Q: How does an antibody grip a surface of strands and loops where acidic and basic side chains mingle with exposed hydrophobic ones? The target is the PRC barrel domain of ribosome maturation factor RimM from Streptococcus sanguinis.

Target: DGEFYYHEIIGLEVYENDVLLGTIKEILQPGANDVWVVKRKGKRDLLLPYIPPVVLGINIEQGRVDVEIPEGL

Starting Fv: VH: QVQLVQSGAEVKKPGASVKVSCKASGYTFTEYNLHWVRQAPGQGLEWMGRIQPLYDITKYAPRLQDRVTMTRDTSTSTVYMELSSLRSEDTAVYYCAREGYSFSLEYWGQGTTVTVSS VL: DVVMTQSPLSLPVTLGQPASISCKSSQSQVDNNGNNYLHWFQQRPGQSPRRLIYKASNRDSGVPDRFSGSGSGTDFTLKISRVEAEDVGVYYCMQTLHLPDTFGQGTRLEIK

Folding the sequences together gives this model.
């Protein structure tokens, strides 16, 4: 019902404003919200909380996630 | 400015393979997917697949997945499309195109004519 | 595969008159954010395709304002308010929400 298995999320391409940021390598469960770890080539991993303001859309079939990165990350 | 420059026309016999190149410039090569689309004479457009150059992630049209391979060379900002076991119905103009704005195809190469004839 | 059905397939138009092209999708092209993954391309004779409209209604840079797109879900329309000689060519819609990406069969616009 709109939930995804972790294996469906790992490896998805992560985009902000149509520009590829990286791919999801890992999902952390520190507490109230899952955190998606985005591996970026040549940059620190990006830690995105799985919440509606940040994760704007998921398309498993196309292999993509659209996000809006919070300021300060 | 964004440019996609493709390799020249090819004439091939049935059963051979063809490899078409697409050299990108004017943007950060690894940030955008490149797609291949072909057009048989007098026909419409057929999506063949795409490649994400940073991670070498490919998606192919199911009809072609057994015969198509897409690769890239990040040092030359070039994507390649190889189609094997050629048939006469593979005669077409092959286009590379850069993805932009909701996965659509914003910039297109000039096209490469591949003719398969006995 | 998502089937994109264009009508008409052949569109003769008098210079200066409006033109309208329909594209119907066998599956909805709206994502959960309300975005339509439906795009329009123009292919002039002997040329590569050129994107005109993305996300149903957003005109690309350099595309004349006589071109407009509308529609949502499964029914989309490309309109040319006043056809000019350089508009001759084939127009394609394309969906990019579902894999594989698919095009409509094309609408050939000609000046009669």
């Amino acid at each position: 019902d709109g939930e995804f298995y972790y294996h469906e999320i790992i490896g998805l391409e992560v985009y902000e404003n149509d520009v590829l940021l990286g791919t999801i390598k890992e999902i952390l469960q520190p507490g109230a919200n899952d955190v998606w770890v985005v591996k970026r080539k040549g940059k620190r991993d990006l830690l995105l909380p799985y919440i509606p303001p940040v994760v704007l859309g998921i398309n498993i079939e196309q292999g993509r996630v659209d996000v809006e990165i919070p300021e300060g990350l | 400015q964004v440019q996609l420059v493709q390799s020249g026309a090819e004439v091939k016999k049935p059963g051979a393979s063809v490899k078409v190149s697409c050299k990108a410039s004017g943007y950060t090569f690894t940030e955008y997917n490149l797609h291949w689309v072909r057009q048989a004479p007098g026909q419409g457009l057929e999506w063949m697949g795409r490649i994400q150059p940073l991670y070498d992630i490919t998606k192919y049209a199911p009809r072609l997945q057994d015969r198509v391979t897409m690769t890239r060379d990040t040092s030359t900002s070039t994507v390649y499309m190889e189609l094997s076991s050629l048939r006469s119905e593979d005669t077409a103009v092959y286009y590379c195109a850069r993805e932009g704005y909701s996965f659509s195809l914003e910039y297109w190469g000039q096209g490469t004519t591949v003719t398969v004839s006995s | 595969d998502v089937v994109m059905t264009q009508s008409p397939l052949s569109l003769p138009v008098t210079l200066g008159q409006p033109a309208s092209i329909s594209c119907k999708s066998s599956q909805s092209q709206v994502d959960n954010n309300g975005n339509n993954y439906l795009h329009w391309f123009q292919q002039r004779p002997g040329q590569s395709p050129r994107r005109l409209i993305y996300k149903a209604s957003n005109r690309d840079s350099g595309v004349p304002d006589r071109f407009s797109g509308s529609g949502s879900g499964t029914d989309f329309t490309l309109k040319i308010s006043r056809v000019e000689a350089e508009d001759v060519g084939v127009y394609y819609c394309m969906q990019t929400l579902h894999l594989p990406d698919t095009f409509g069969q094309g609408t050939r616009l000609e000046i009669k």

A: It has to suit both kinds of chemistry at once. Every structure and binding outcome here comes from computation, not experiment. Binder residues carry HC or LC for heavy or light chain, and unprefixed residues are the target's. Numbering is sequential along each chain.

Q: The first trial is HC F103H, in CDR-H3. The starting design has no reliable placement, so the old contacts are unknown. Is the interaction likely to be reinforced?

A: Yes, likely reinforced, and this becomes the reference, the best design so far. Histidine rests against Y15 and R64, hydrogen-bonds to R64 and D66, and makes a backbone hydrogen bond to D18. A polar ring plausibly suits this partly charged patch.

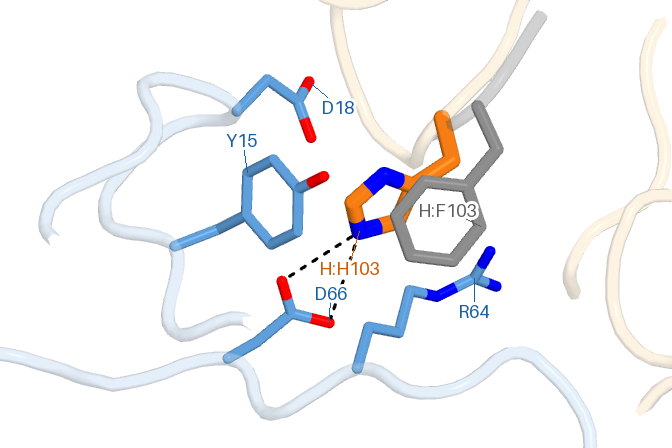
HC F103H near target Y15, D18, R64 and D66, with the old side chain gray, the new one orange and target residues blue. Only one of the repeated predictions is pictured each time, with dashes for its possible hydrogen bonds; the text goes by what most predictions agree on, which may be fewer bonds.

Q: LC D101, in CDR-L3, hydrogen-bonds to Q62. Is LC D101T worth synthesizing for tighter binding?

A: No, it is predicted to bind far worse, so aspartate stays. The binder loses its reliable placement, suggesting that threonine cannot stand in for the carboxylate.

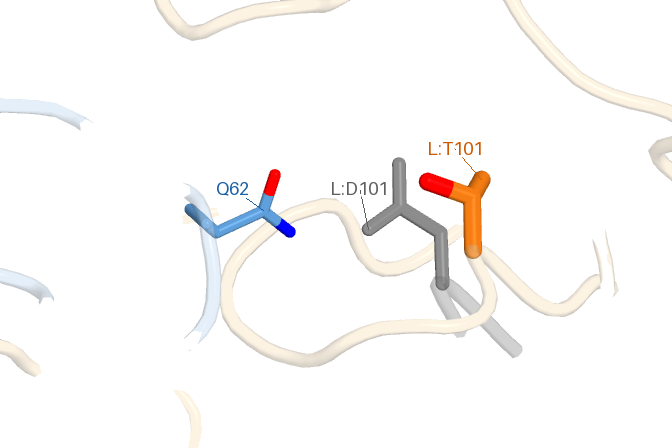
LC D101T beside target Q62.

Q: HC Y101, in CDR-H3, makes a backbone hydrogen bond to D18. What's the binding outcome of HC Y101R?

A: A slight predicted improvement, which is carried forward. The backbone bond persists, so contacts don't explain the gain, though positive charge near acidic D18 may help.

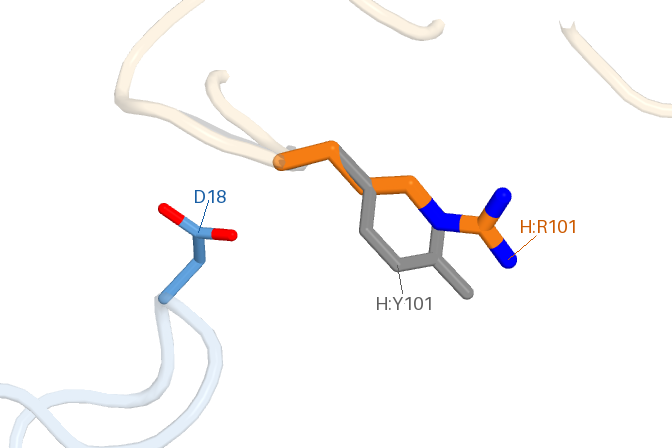
HC Y101R beside target D18.

Q: HC N33, in CDR-H1, hydrogen-bonds to Y15. What is the impact of HC N33L?

A: Modelled binding strength decreases, and the reference stands. Leucine only grazes E13, Y15 and R64. Packing shifts away from V19, L20 and E13, and these losses, with the missing hydrogen bond, may outweigh new contacts elsewhere.

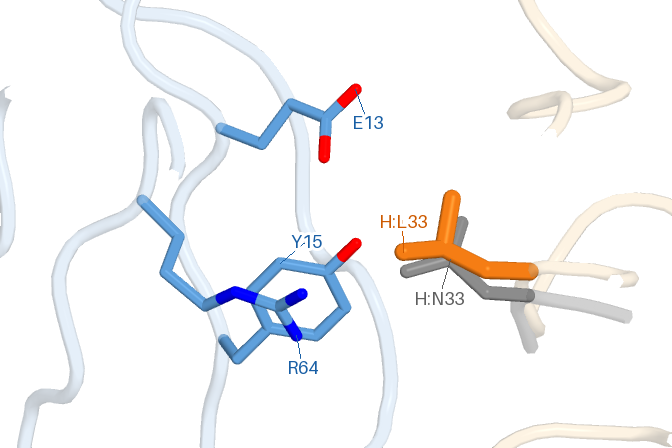
HC N33L near target E13, Y15 and R64.

Q: In CDR-H2, HC Q52 lies against E13 and L20, and HC Y55 against L20, G22 and T23. HC G100 brushes D18, while HC H103 engages Y15, D18, R64 and D66. Does HC Q52N+Y55L+G100A+H103G help or hurt?

A: It hurts greatly in the prediction and is dropped. No dependable binding arrangement remains. Losing the histidine ring is a plausible cause, but no single replacement can be blamed.

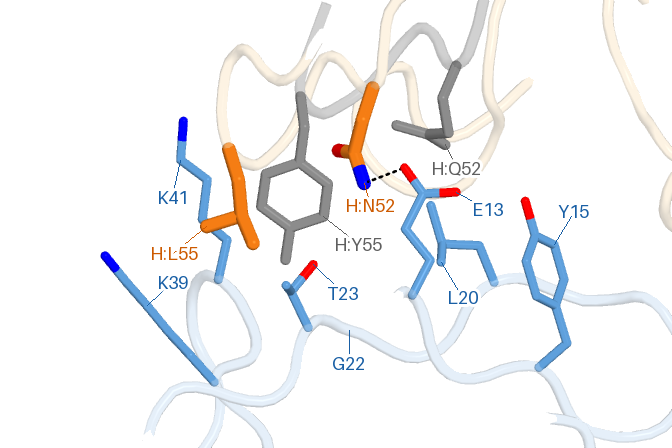
HC Q52N+Y55L near target E13, Y15, L20, G22, T23, K39 and K41.

Q: LC Y37, in CDR-L1, skims R64 and D66. Does LC Y37K bring stronger binding than the reference?

A: No, predicted binding weakens, so tyrosine stays. Lysine scarcely reaches D66 and forms no salt bridge, while the binder loses some contact with E13, L20 and R64. It may give up the ring's bulk without gaining a partner.

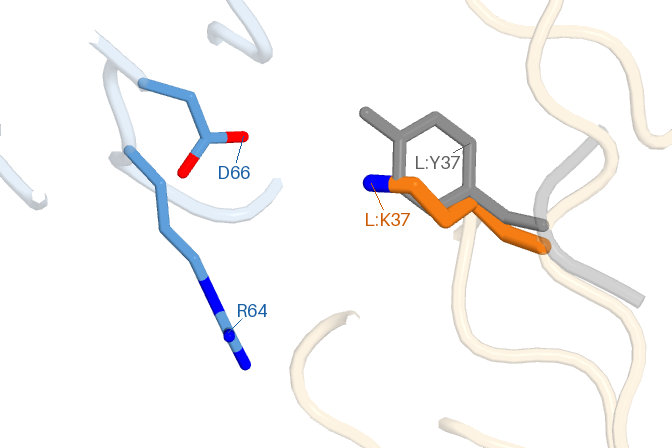
LC Y37K near target R64 and D66.

Q: HC N33 bonds to Y15, and HC Y55 covers L20, G22 and T23. LC N33, in CDR-L1, bonds to the L56 backbone, and LC T96, in CDR-L3, makes backbone bonds to Q62 and R64. Is the interaction likely to be reinforced by HC N33L+Y55E with LC N33Q+T96N?

A: Yes, the prediction is a stronger interaction, and all four enter the reference. HC L33 meets Y15, HC E55 forms a salt bridge with K39, LC Q33 leans on L56, and LC N96 keeps the backbone bonds. HC Q52 gains a hydrogen bond to E13, though some backbone bonds to D18 disappear. The salt bridge may contribute, but it isn't isolated. HC N33L is unfavorable alone, so the others either offset it or change its setting.

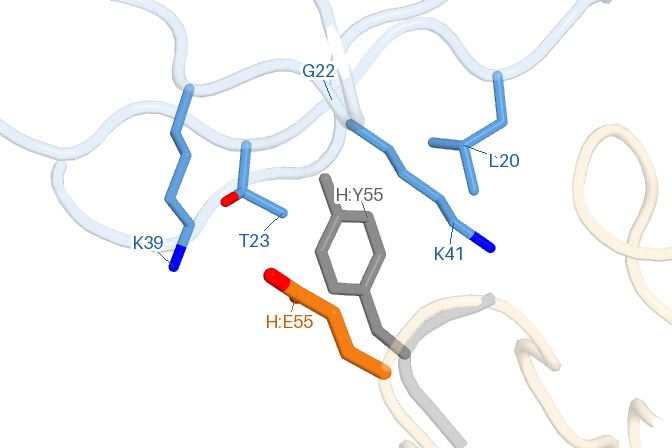
HC Y55E near target L20, G22, T23, K39 and K41.

Q: HC H103 now touches Y15 and R64 and hydrogen-bonds to D66. Is the reversal, HC H103F, worth synthesizing?

A: No, it is expected to bind worse, so histidine remains. Phenylalanine contacts Y15, D18 and R64 but cannot hydrogen-bond to D66, and HC L33 leaves Y15. New salt bridges elsewhere apparently fail to compensate here.

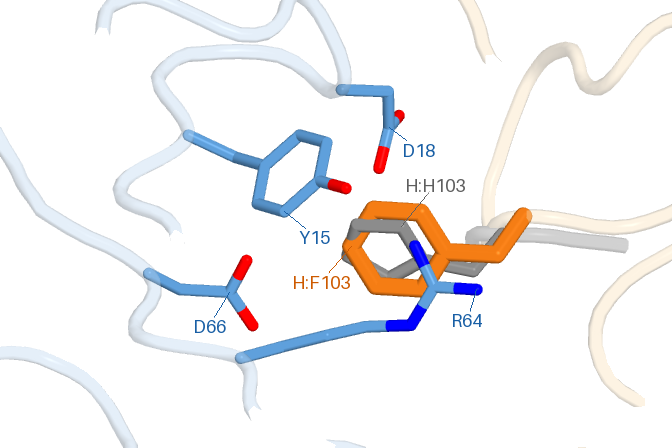
HC H103F near target Y15, D18, R64 and D66.

Q: HC Q52 hydrogen-bonds to E13 and touches both E13 and L20. What's the outcome of HC Q52N alone?

A: A computed improvement, giving a new reference. Asparagine keeps the E13 contacts and releases L20, while HC E55 settles against T23. The shorter amide may let the loop sit more snugly.

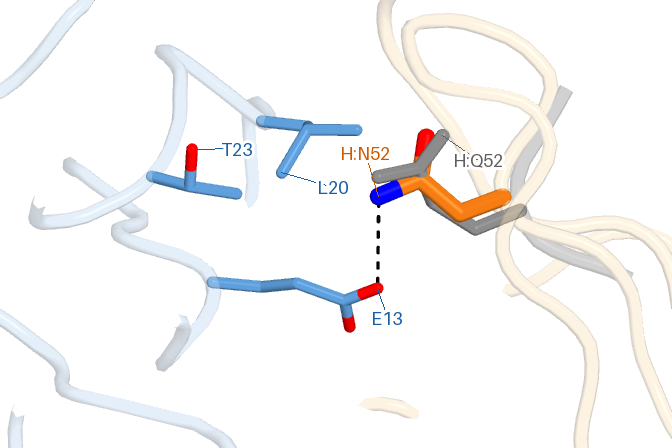
HC Q52N near target E13, L20 and T23.

Q: HC H103 still contacts Y15, R64 and D66. What impact does HC H103F have on this reference?

A: Predicted binding strength is essentially unaffected, and histidine is kept. Phenylalanine lies against the same residues without the hydrogen bond. Salt bridges to K25 and R64 appear, as in the earlier reversal, so they don't explain the difference. Histidine's advantage seems to depend on its surroundings.

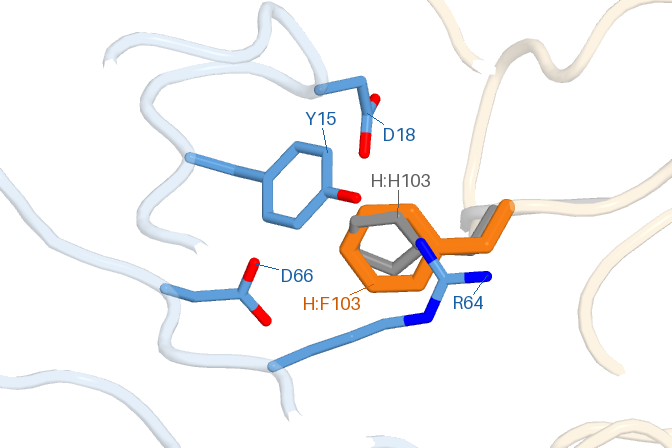
HC H103F near target Y15, D18, R64 and D66.

Q: LC N96 makes backbone bonds to Q62 and R64. Does LC N96T help or hurt?

A: Neither, in the model, so asparagine stays. Threonine makes the same bonds, which suggests that the backbone does the work.

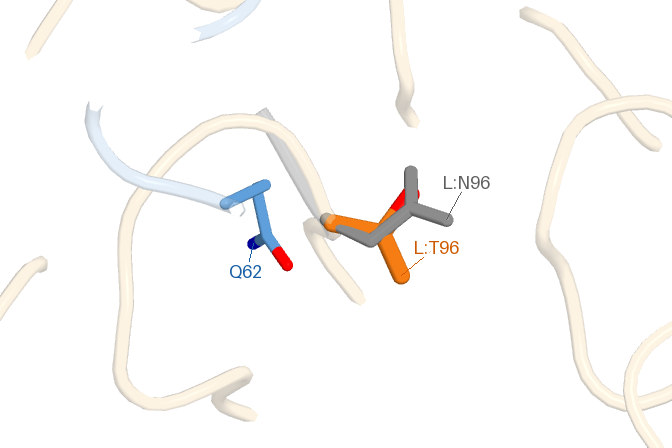
LC N96T beside target Q62.

Q: HC S102, in CDR-H3, has a backbone bond to D18. Does HC S102N bring stronger binding?

A: No, computed binding about matches the reference, which keeps serine. The bond survives, probably because it needs neither side chain.

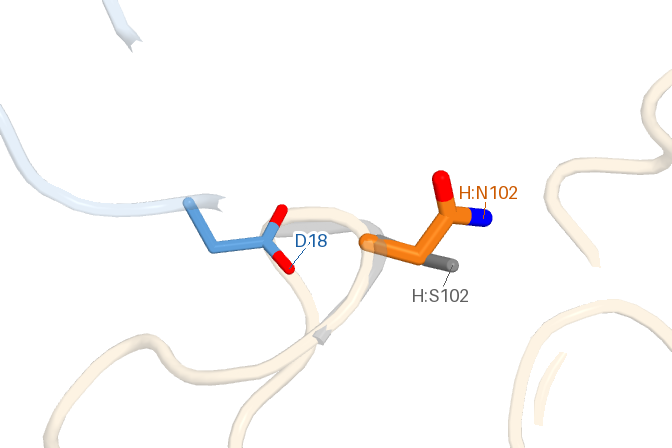
HC S102N beside target D18.

Q: LC Y37 still only skims R64 and D66. Is LC Y37R likely to reinforce the interaction?

A: Yes, slightly, by prediction, and it joins the reference. Arginine forms a salt bridge with D66. R64 trades its bond to LC N96 for a salt bridge with HC E99 and a hydrogen bond with HC H103, and LC N32 bonds to the I58 backbone. Arginine's longer reach and forked tip may allow the pairing that lysine misses.

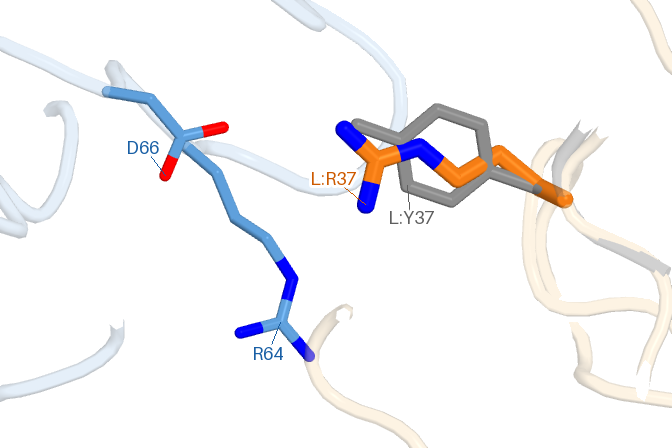
LC Y37R near target R64 and D66.

Q: LC L97, in CDR-L3, makes a backbone bond to N59. Is LC L97N worth synthesizing?

A: Probably not; predicted binding looks unchanged, and leucine stays. The backbone bond holds. Gains at E13, L20 and L56 may balance the lost salt bridges to K39 and D66.

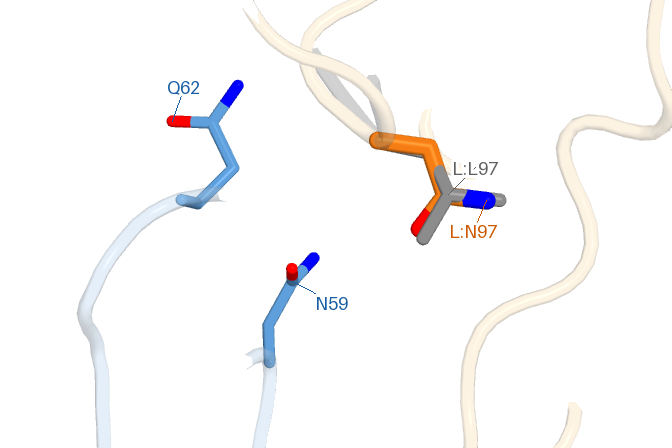
LC L97N near target N59 and Q62.

Q: HC L33 touches Y15, and LC N32 bonds to the I58 backbone. HC D56 in CDR-H2 and LC D60 in CDR-L2 make no lasting target contact. What's the outcome of HC L33F+D56G with LC N32S+D60A?

A: A large predicted reduction, so none is kept. HC F33 spreads over E13, Y15 and L20, and LC S32 retains the I58 bond, but HC E55 loses T23 and K39. The bulky ring or flexible glycine might disturb CDR-H2, though the effects can't be separated.

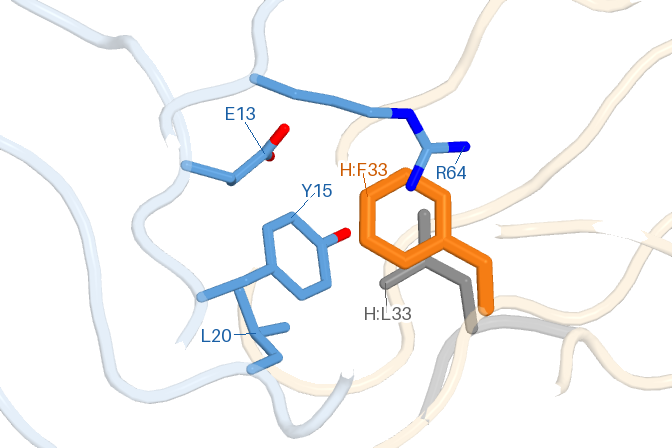
HC L33F near target E13, Y15, L20 and R64.

Q: Which design is best overall?

A: The one carrying HC N33L+Q52N+Y55E+Y101R+F103H and LC N33Q+Y37R+T96N. It has a confidently modelled interface and is predicted to bind far better than the start.

Final design: VH: QVQLVQSGAEVKKPGASVKVSCKASGYTFTEYLLHWVRQAPGQGLEWMGRINPLEDITKYAPRLQDRVTMTRDTSTSTVYMELSSLRSEDTAVYYCAREGRSHSLEYWGQGTTVTVSS VL: DVVMTQSPLSLPVTLGQPASISCKSSQSQVDNQGNNRLHWFQQRPGQSPRRLIYKASNRDSGVPDRFSGSGSGTDFTLKISRVEAEDVGVYYCMQNLHLPDTFGQGTRLEIK

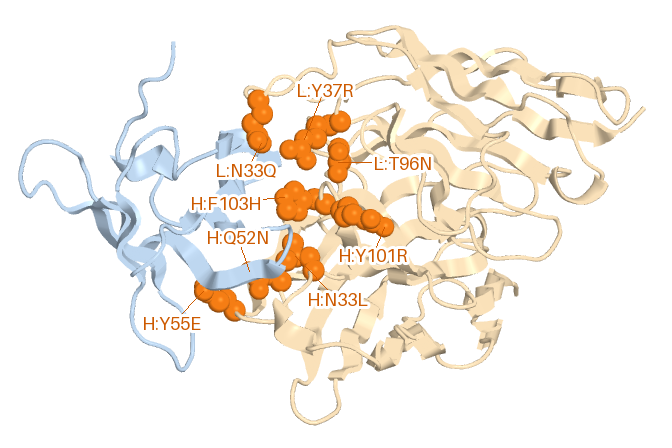
The whole final complex, with the target pale blue, the binder pale orange and side chains that differ from the start as orange spheres.

Q: So what does this target want from a binder?

A: The predictions favor polar partners of suitable reach. Around Y15, R64 and D66, that means histidine at HC 103, though phenylalanine can match it in one setting, and a slight preference for arginine at LC 37. They favor a short amide at HC 52 facing E13, aspartate at LC 101 facing Q62 and, slightly, arginine at HC 101.

Glutamate at HC 55 pairs with K39 and leucine at HC 33 covers Y15, but both are favored only as part of a group. HC Y32 and HC L54 cover hydrophobic V19 and L20. HC 102, LC 96 and LC 97 bond through their backbones and tolerate the replacements tried.

The predictions argue against threonine at LC 101, lysine at LC 37, HC N33L on its own, and the combinations that strip the ring from HC 103 or pull HC E55 away from T23 and K39.